# Side-chain swaps in a minibinder against a DUF4126 protein

Target, a DUF4126 domain-containing protein from a Chloroflexia bacterium: MGIQRATLRNLSGSALIGVASGYLSMTGVATLLTVTPQKRLPGFLRSPWVSRGAQAIAGGEWFGNAFLTSAPSRTSPPLLAGRIAFGAASAALLARSRGRSIGLPVVIGGAGGALGSKVSHDSRAVLARHVPDPLVGWAENALAAGLSVAATRK

Starting minibinder, 66 residues: QHIATTAAFALVGLIAVDDADLGDDEKKEKEEEILSEARAEMAEIIENGEAASPDDYHLYGFFQHQ

Computed backbone of the complex, before any changes:
């Protein structure tokens, strides 16, 4: 009984950060590297250079998402694969930071990445008919950041 | 981008190895396998002129520095 509720809370964090990675591939990882105490990160990620680099990459992605309308589709096979993998990585890091197993979180995070890519792509196509495209991009940036932060609070 | 995708898969593998119940020497061997493959893939992508952004070179530098 209580085990099922704790599992659902853990997996909801995996789902949220996976979906965020589908919206913006690097945002989940960058959030985790920013807010997670160094001792709870794998050793190969324990460096201010790593977190600063992740923030720079995520920021570049935010800029491109808002201003570069000719960017390749996030649902194309190479970009989709990357977003699935970043969703999986983000969920694994989240679970690891909490001392929990990573197996199911990896699967849920990857599925979230695929879902987030599809949902963001389709919703952007619809919304851009009514709202300037850069504004939709900034709303997506905010949503991805918000989902990532919410996942860390679970 | 192919560099980012390669980096993401390598990251998943590195996290999995870090989490595994393995001895330090075995982890280091598996980590080096993952890094070696990622570096080779990234070098090929760069050699083919497919790297297009500063983010791609930043990711490549991270994996070279490991």
């Amino acid at each position: 009984m209580g085990i099922q509720r704790a599992t659902l809370r853990n997996l909801s964090g995996s789902a949220l950060i996976g979906v965020a990675s589908g919206y913006l591939s690097m945002t989940g990882v960058a959030t985790l590297l920013t807010v997670t105490p160094q001792k709870r990160l794998p050793g190969f990620l324990r460096s201010p250079w790593v977190s600063r680099g992740a923030q720079a990459i995520a920021g570049g992605e935010w800029f491109g998402n808002a201003f570069l309308t000719s960017a390749p589709s996030r649902t194309s096979p190479p970009l989709l694969a990357g977003r699935i993998a970043f969703g999986a990585a983000s969920a694994a890091l989240l679970a690891r930071s909490r001392g929990r197993s990573i197996g199911l979180p990896v699967v849920i995070g990857g599925a979230g990445g695929a879902l987030g890519s599809k949902v963001s792509h389709d919703s952007r196509a619809v919304l851009a008919r009514h709202v300037p495209d850069p504004l939709v991009g900034w709303a997506e940036n905010a949503l991805a950041a918000g989902l990532s932060v919410a996942a860390t609070r679970k | 981008q192919h560099i980012a995708t390669t980096a993401a898969f390598a990251l998943v593998g590195l996290i999995a190895v870090d989490d595994a119940d393995l001895g330090d020497d075995e982890k280091k061997e598996k980590e080096e396998e993952i890094l070696s493959e990622a570096r080779a893939e990234m070098a090929e992508i760069i050699e083919n002129g497919e790297a297009a952004s500063p983010d791609d070179y930043h990711l490549y530098g991270f994996f070279q520095h490991q």

The site is mostly helical and nonpolar. Binder helix 1 follows the small target residues A81, G82, A85 and A89, reaching target F44, F86 and R96, while binder helix 3 meets target V50 and I57. Every structure and binding outcome here is computed rather than measured.

Each variant is compared with the parent, the best design so far. Residues belong to the binder unless marked as the target's.

## A7->F, S53->F, D55->Q

With these swaps in the sequence, predicted affinity is lower. F7 gains contact with target M26 and F86, but F53 finds no steady partner, and Q55 only grazes target I57, where D55 rested. The contacts do not single out a cause.

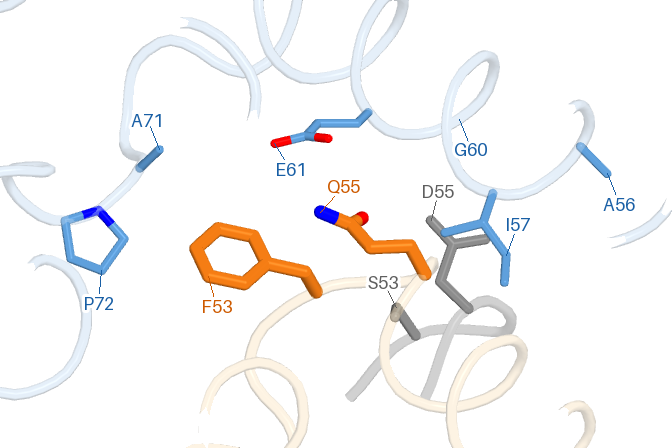
D55->Q and S53->F near target I57, E61 and P72, with old side chains gray, new ones orange and target residues blue. Each close-up shows one of several predicted models, with close polar atoms joined by dashes; some don't hold up in repeat predictions, and the text doesn't count them.

## A7->F, A8->P, D55->Q

This set is predicted to enhance binding and is carried forward. F7 again meets target M26 and F86, and Q55 hydrogen-bonds to the backbone of target I57. P8 keeps alanine's contacts with target A85 and F86 and adds target G82. Its compact ring may suit this patch, although the preceding variant also differs at position 53.

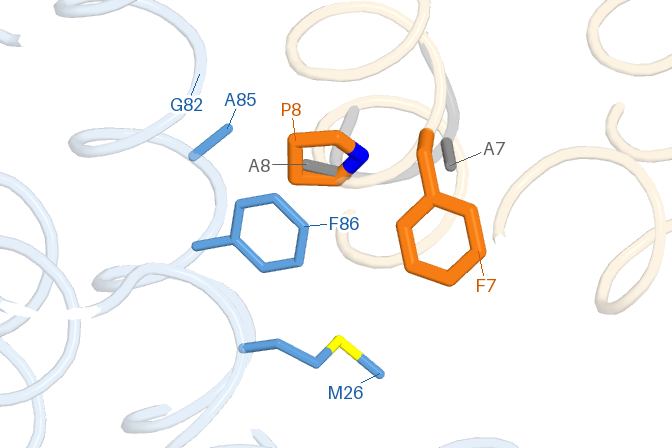
A8->P and A7->F beside target M26, G82, A85 and F86.

## P8->Y, F9->M

Of parent and variant, the better predicted binder is by far the parent. P8 and F9 both lay against target A85, whereas the variant cannot be placed reliably. Tyrosine may be too large for proline's space.

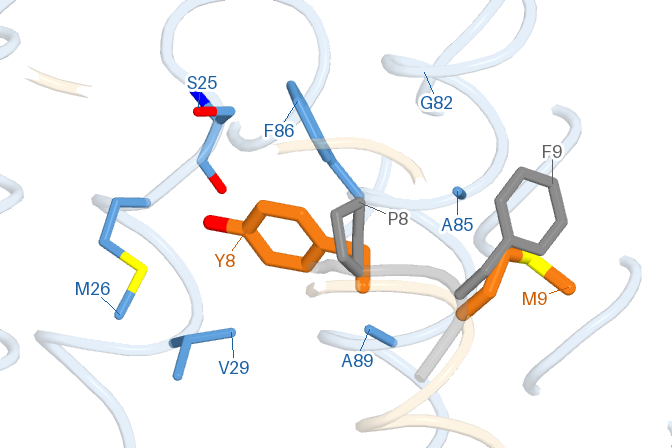
P8->Y and F9->M near target M26, A85 and F86.

## S53->F, Q66->L

In this variant, the modelled hold on the target is stronger, and it becomes the parent. Where S53 had no steady partner, F53 reaches nonpolar target A71, P72 and L79. L66, like Q66, only brushes the area of target F44 and V50. F53 made no steady contact in the first variant, so its role seems to depend on the surrounding sequence.

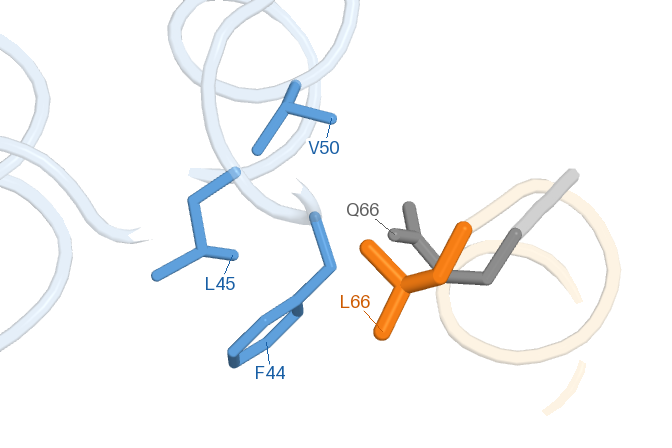
Q66->L beside target F44, L45 and V50.

## I15->Y, D19->Y, F53->M

Against the parent, this variant loses heavily on predicted affinity, and its position on the target is uncertain. In the parent, I15 sits against target A92 and L93, F53 lies on target P72, and D19 forms a salt bridge with target R96. Crowding and the lost charge are both plausible causes.

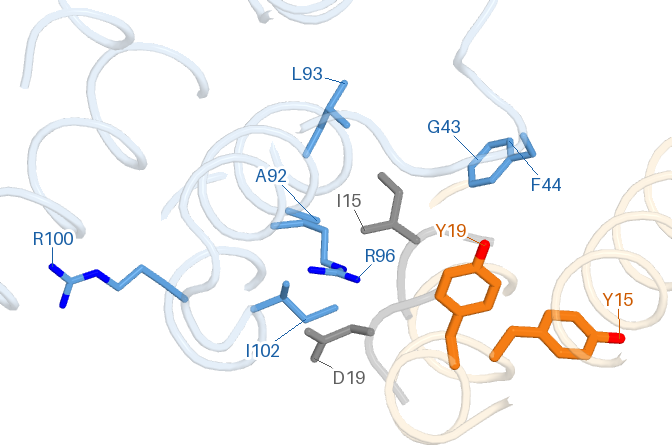
I15->Y and D19->Y, laid onto the parent's pose, near target A92, L93, R96 and I102.

## P8->G, L14->Y

The modelled variant looks like a much worse binder than the parent. Y14 keeps leucine's contact with target F44, but G8 loses target F86 and only skims target A85, while F7 leaves target M26. Glycine probably fills the space poorly and may loosen helix 1.

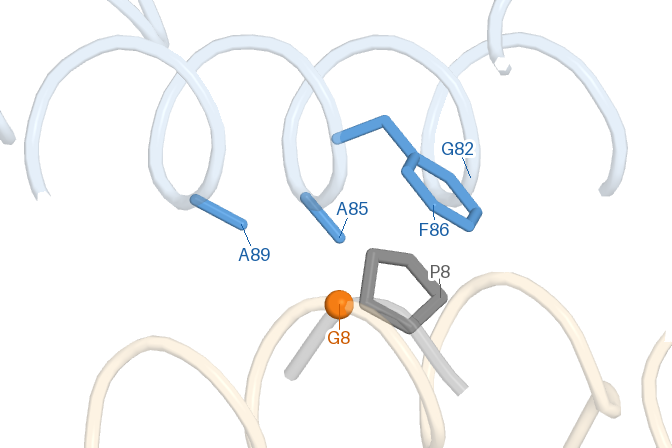
P8->G beside target G82, A85, F86 and A89.

## D25->E, I46->V, H58->F

Once these swaps are in place, expected affinity is about unchanged, and the parent stays. Positions 25 and 46, in helix 2, have no steady target contact before or after. F58 meets target I57 more lightly than histidine did, so the more hydrophobic ring shows no evident benefit.

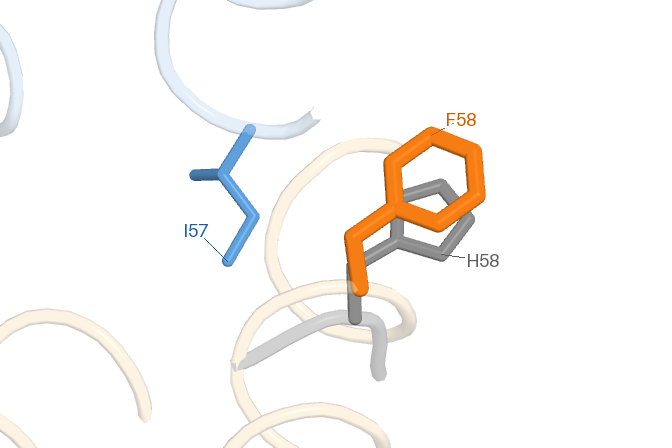
H58->F beside target I57.

## P8->V, A16->I, E31->S

The prediction for this set is sharply reduced binding. V8 keeps proline's partners, position 16 still only grazes target I102, and S31 gives up a faint contact with target F44. Elsewhere, V12, I15 and F53 lose target A88, A92 and L79, respectively. Branched valine may shift how the binder sits, but the local contacts do not explain so large a loss.

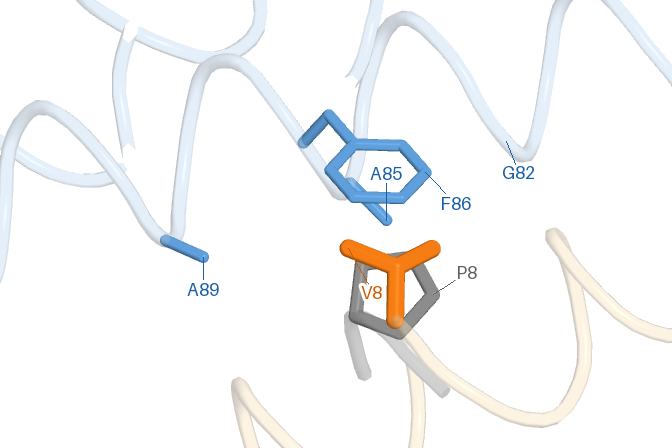
P8->V beside target G82, A85 and F86.

## F9->Y, L14->Q, E31->F, F53->I

Between this variant and the parent, the predictions strongly prefer the parent. No dependable arrangement emerges for the variant. Polar groups arrive where F9 met target A85 and L14 met target F44, and the ring against target P72 is removed; any of these could matter.

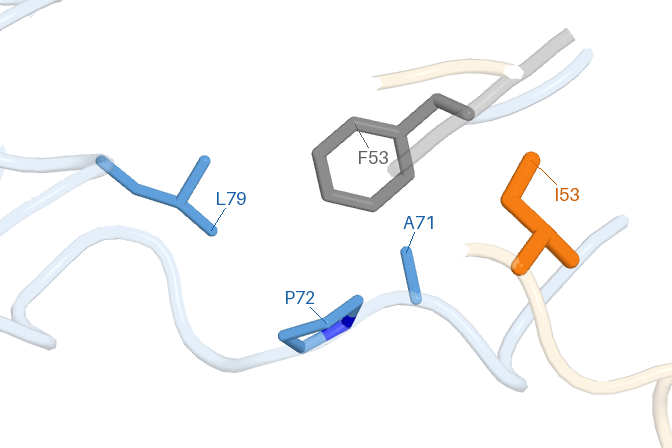
F53->I, laid onto the parent's pose, near target A71, P72 and L79.

## D18->E, Q55->Y

Here the binder's computed hold is essentially unchanged, and neither swap is kept. E18 preserves the salt bridge with target R96 and also reaches target F44. Y55 trades the hydrogen bond to target I57 for one to target S25. Lost contacts, D19 against target R96 and F53 against target L79, may offset any gain.

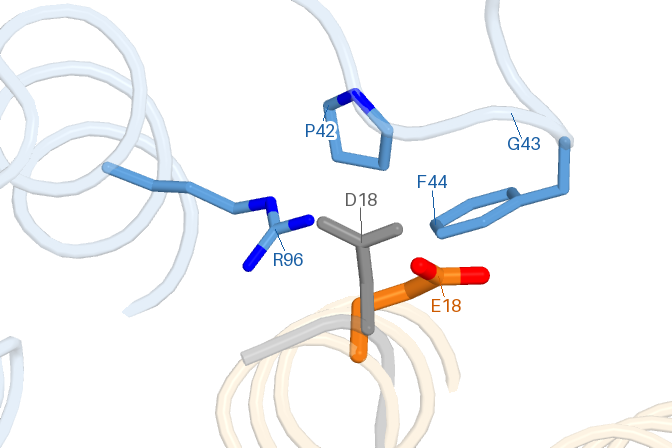
D18->E beside target P42, F44 and R96.

## F7->Y, I15->V, A16->Q, L59->E

On predicted affinity, this variant loses to the parent by a wide margin. It has no well-defined placement. Valine shortens the side chain that met target A92 and L93, and glutamate puts a charge where L59 lay on target I57. Both plausibly weaken nonpolar contact.

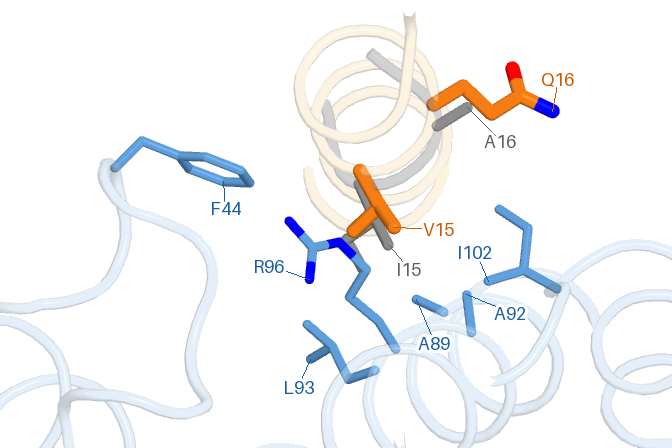
I15->V and A16->Q near target A92, L93 and I102.

## H2->Y, F9->V, L14->I, I15->Y

This variant looks, as modelled, like a far poorer binder than the parent. Y2 and I14 keep target P78 and F44, respectively, while V9 draws back from target A85. Y15 adds target F44 and I102, yet T5 loses its hydrogen bond to target P78 and D18 leaves target P42. The larger ring may displace helix 1 even as it touches more of the target.

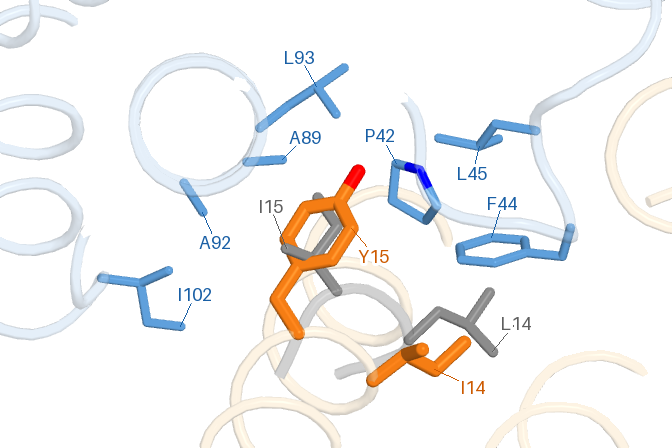
I15->Y and L14->I near target F44, A92, L93 and I102.

## F7->W, P8->W, L11->W, L14->V

With these swaps present, affinity is expected to be far lower. The modelled complex is unreliable. In the parent, F7, P8 and L11 fit against target M26, V29, F86 and A89, a surface that probably cannot accommodate three tryptophans.

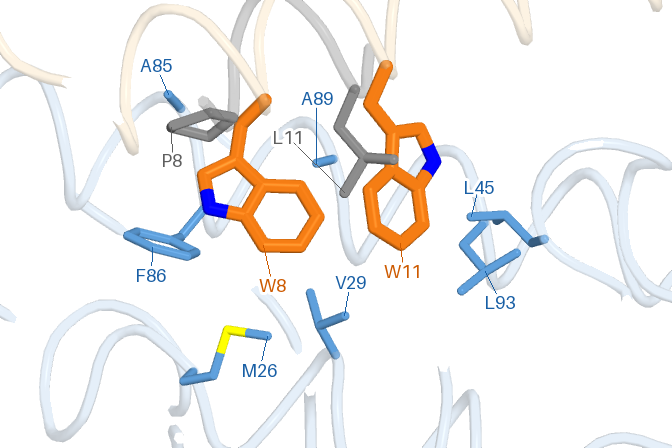
P8->W and L11->W near target V29, A85, F86 and A89.

## F9->S, L35->M, I46->V, G61->I

These swaps are predicted to enhance binding, and all pass into the parent. Unlike L35, the longer, flexible M35 reaches target F44 from helix 2. S9 only brushes target A85, so the ring of F9 appears dispensable. V46 and I61 make no steady target contact. Elsewhere, L59 gains target F86 and I15 gains target I102, while L11 loses target V29 and F44. No single swap can be credited.

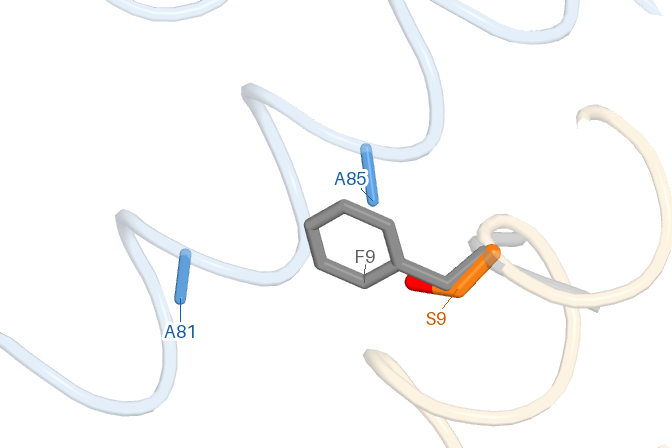
F9->S beside target A81 and A85.

## Q1->L, P8->G, M35->L, H58->F

Of the two designs, the parent is much the better predicted binder. Contacts at positions 1 and 58 are unchanged, but L35 lets go of target F44. As in the earlier glycine variant, G8 loses target F86, A4 takes it up, and F7 leaves target M26. The repetition suggests that glycine reseats helix 1.

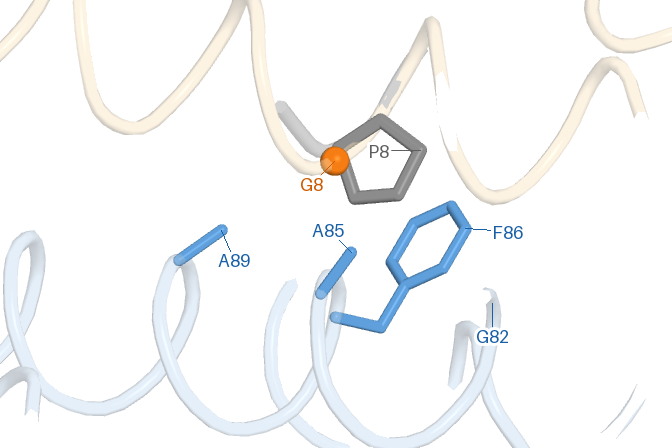
P8->G near target G82, A85, F86 and A89.

## L11->Y, I15->A, D19->E

In this variant, the predicted hold is far weaker, with no trustworthy bound structure. Tyrosine adds bulk where L11 faced target A89, and alanine removes most of the side chain that met target A92, L93 and I102. E19 retains the charge that paired with target R96, making the nonpolar changes the likelier causes.

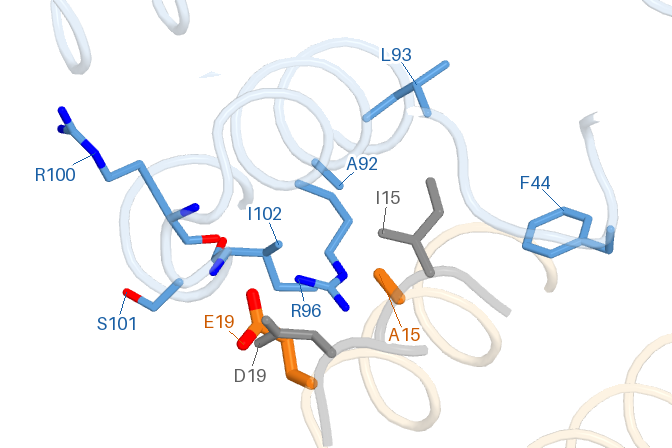
D19->E and I15->A, laid onto the parent's pose, near target L93, R96 and I102.

## T5->S, A16->S, D18->E, F62->E

Against the parent, this variant loses on computed affinity. S5 settles against target A81, S16 still grazes target I102, and E18 keeps the salt bridge with target R96. E62 gains a hydrogen bond to the backbone of target A54 but replaces a ring with a charge beside nonpolar target V50 and I57, a likely cost.

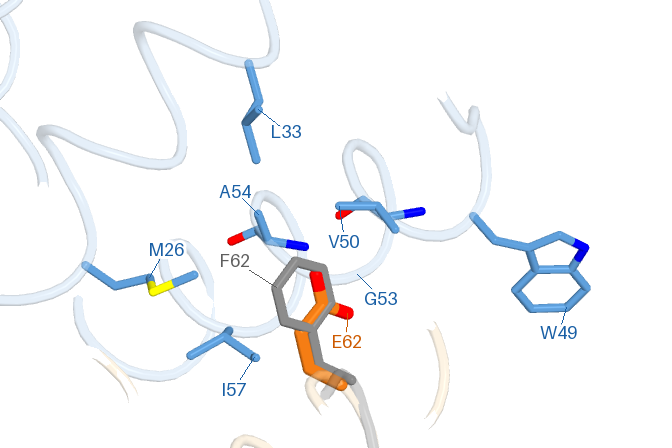
F62->E beside target V50, G53, A54 and I57.

## The final design

The best design carries A7->F, A8->P, F9->S, L35->M, I46->V, S53->F, D55->Q, G61->I and Q66->L. It is predicted to bind far better than the start, and its interface is modelled with confidence.

Final sequence: QHIATTFPSALVGLIAVDDADLGDDEKKEKEEEIMSEARAEMAEIVENGEAAFPQDYHLYIFFQHL

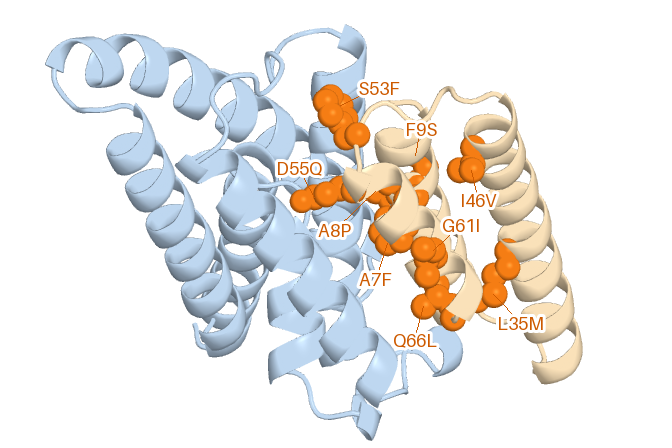
The final complex, with the target pale blue, the binder pale orange and side chains that differ from the start as orange spheres.

## What the predictions favor

Because the swaps come in groups, preferences at single positions are inferences. On helix 1, the predictions favor a closely fitted nonpolar face: aromatic F7 against target M26 and F86, compact P8 against target A85, aliphatic L11 and V12 over target A89, L14 on target F44, and I15 against target A92 and L93. Acidic residues at 18 and 19 pair with target R96.

Around that core, they favor hydrophobic M35 at target F44, F53 at target P72 and L79, and L59 and F62 at target I57, whose backbone hydrogen-bonds to Q55. Position 9 can be small.

The changes to avoid are glycine or larger side chains at 8, bulky aromatics at 11, larger or smaller residues at 15, and negative charge at 59 or 62. Every variant that replaces P8, L11, L14 or I15 is predicted to bind far worse.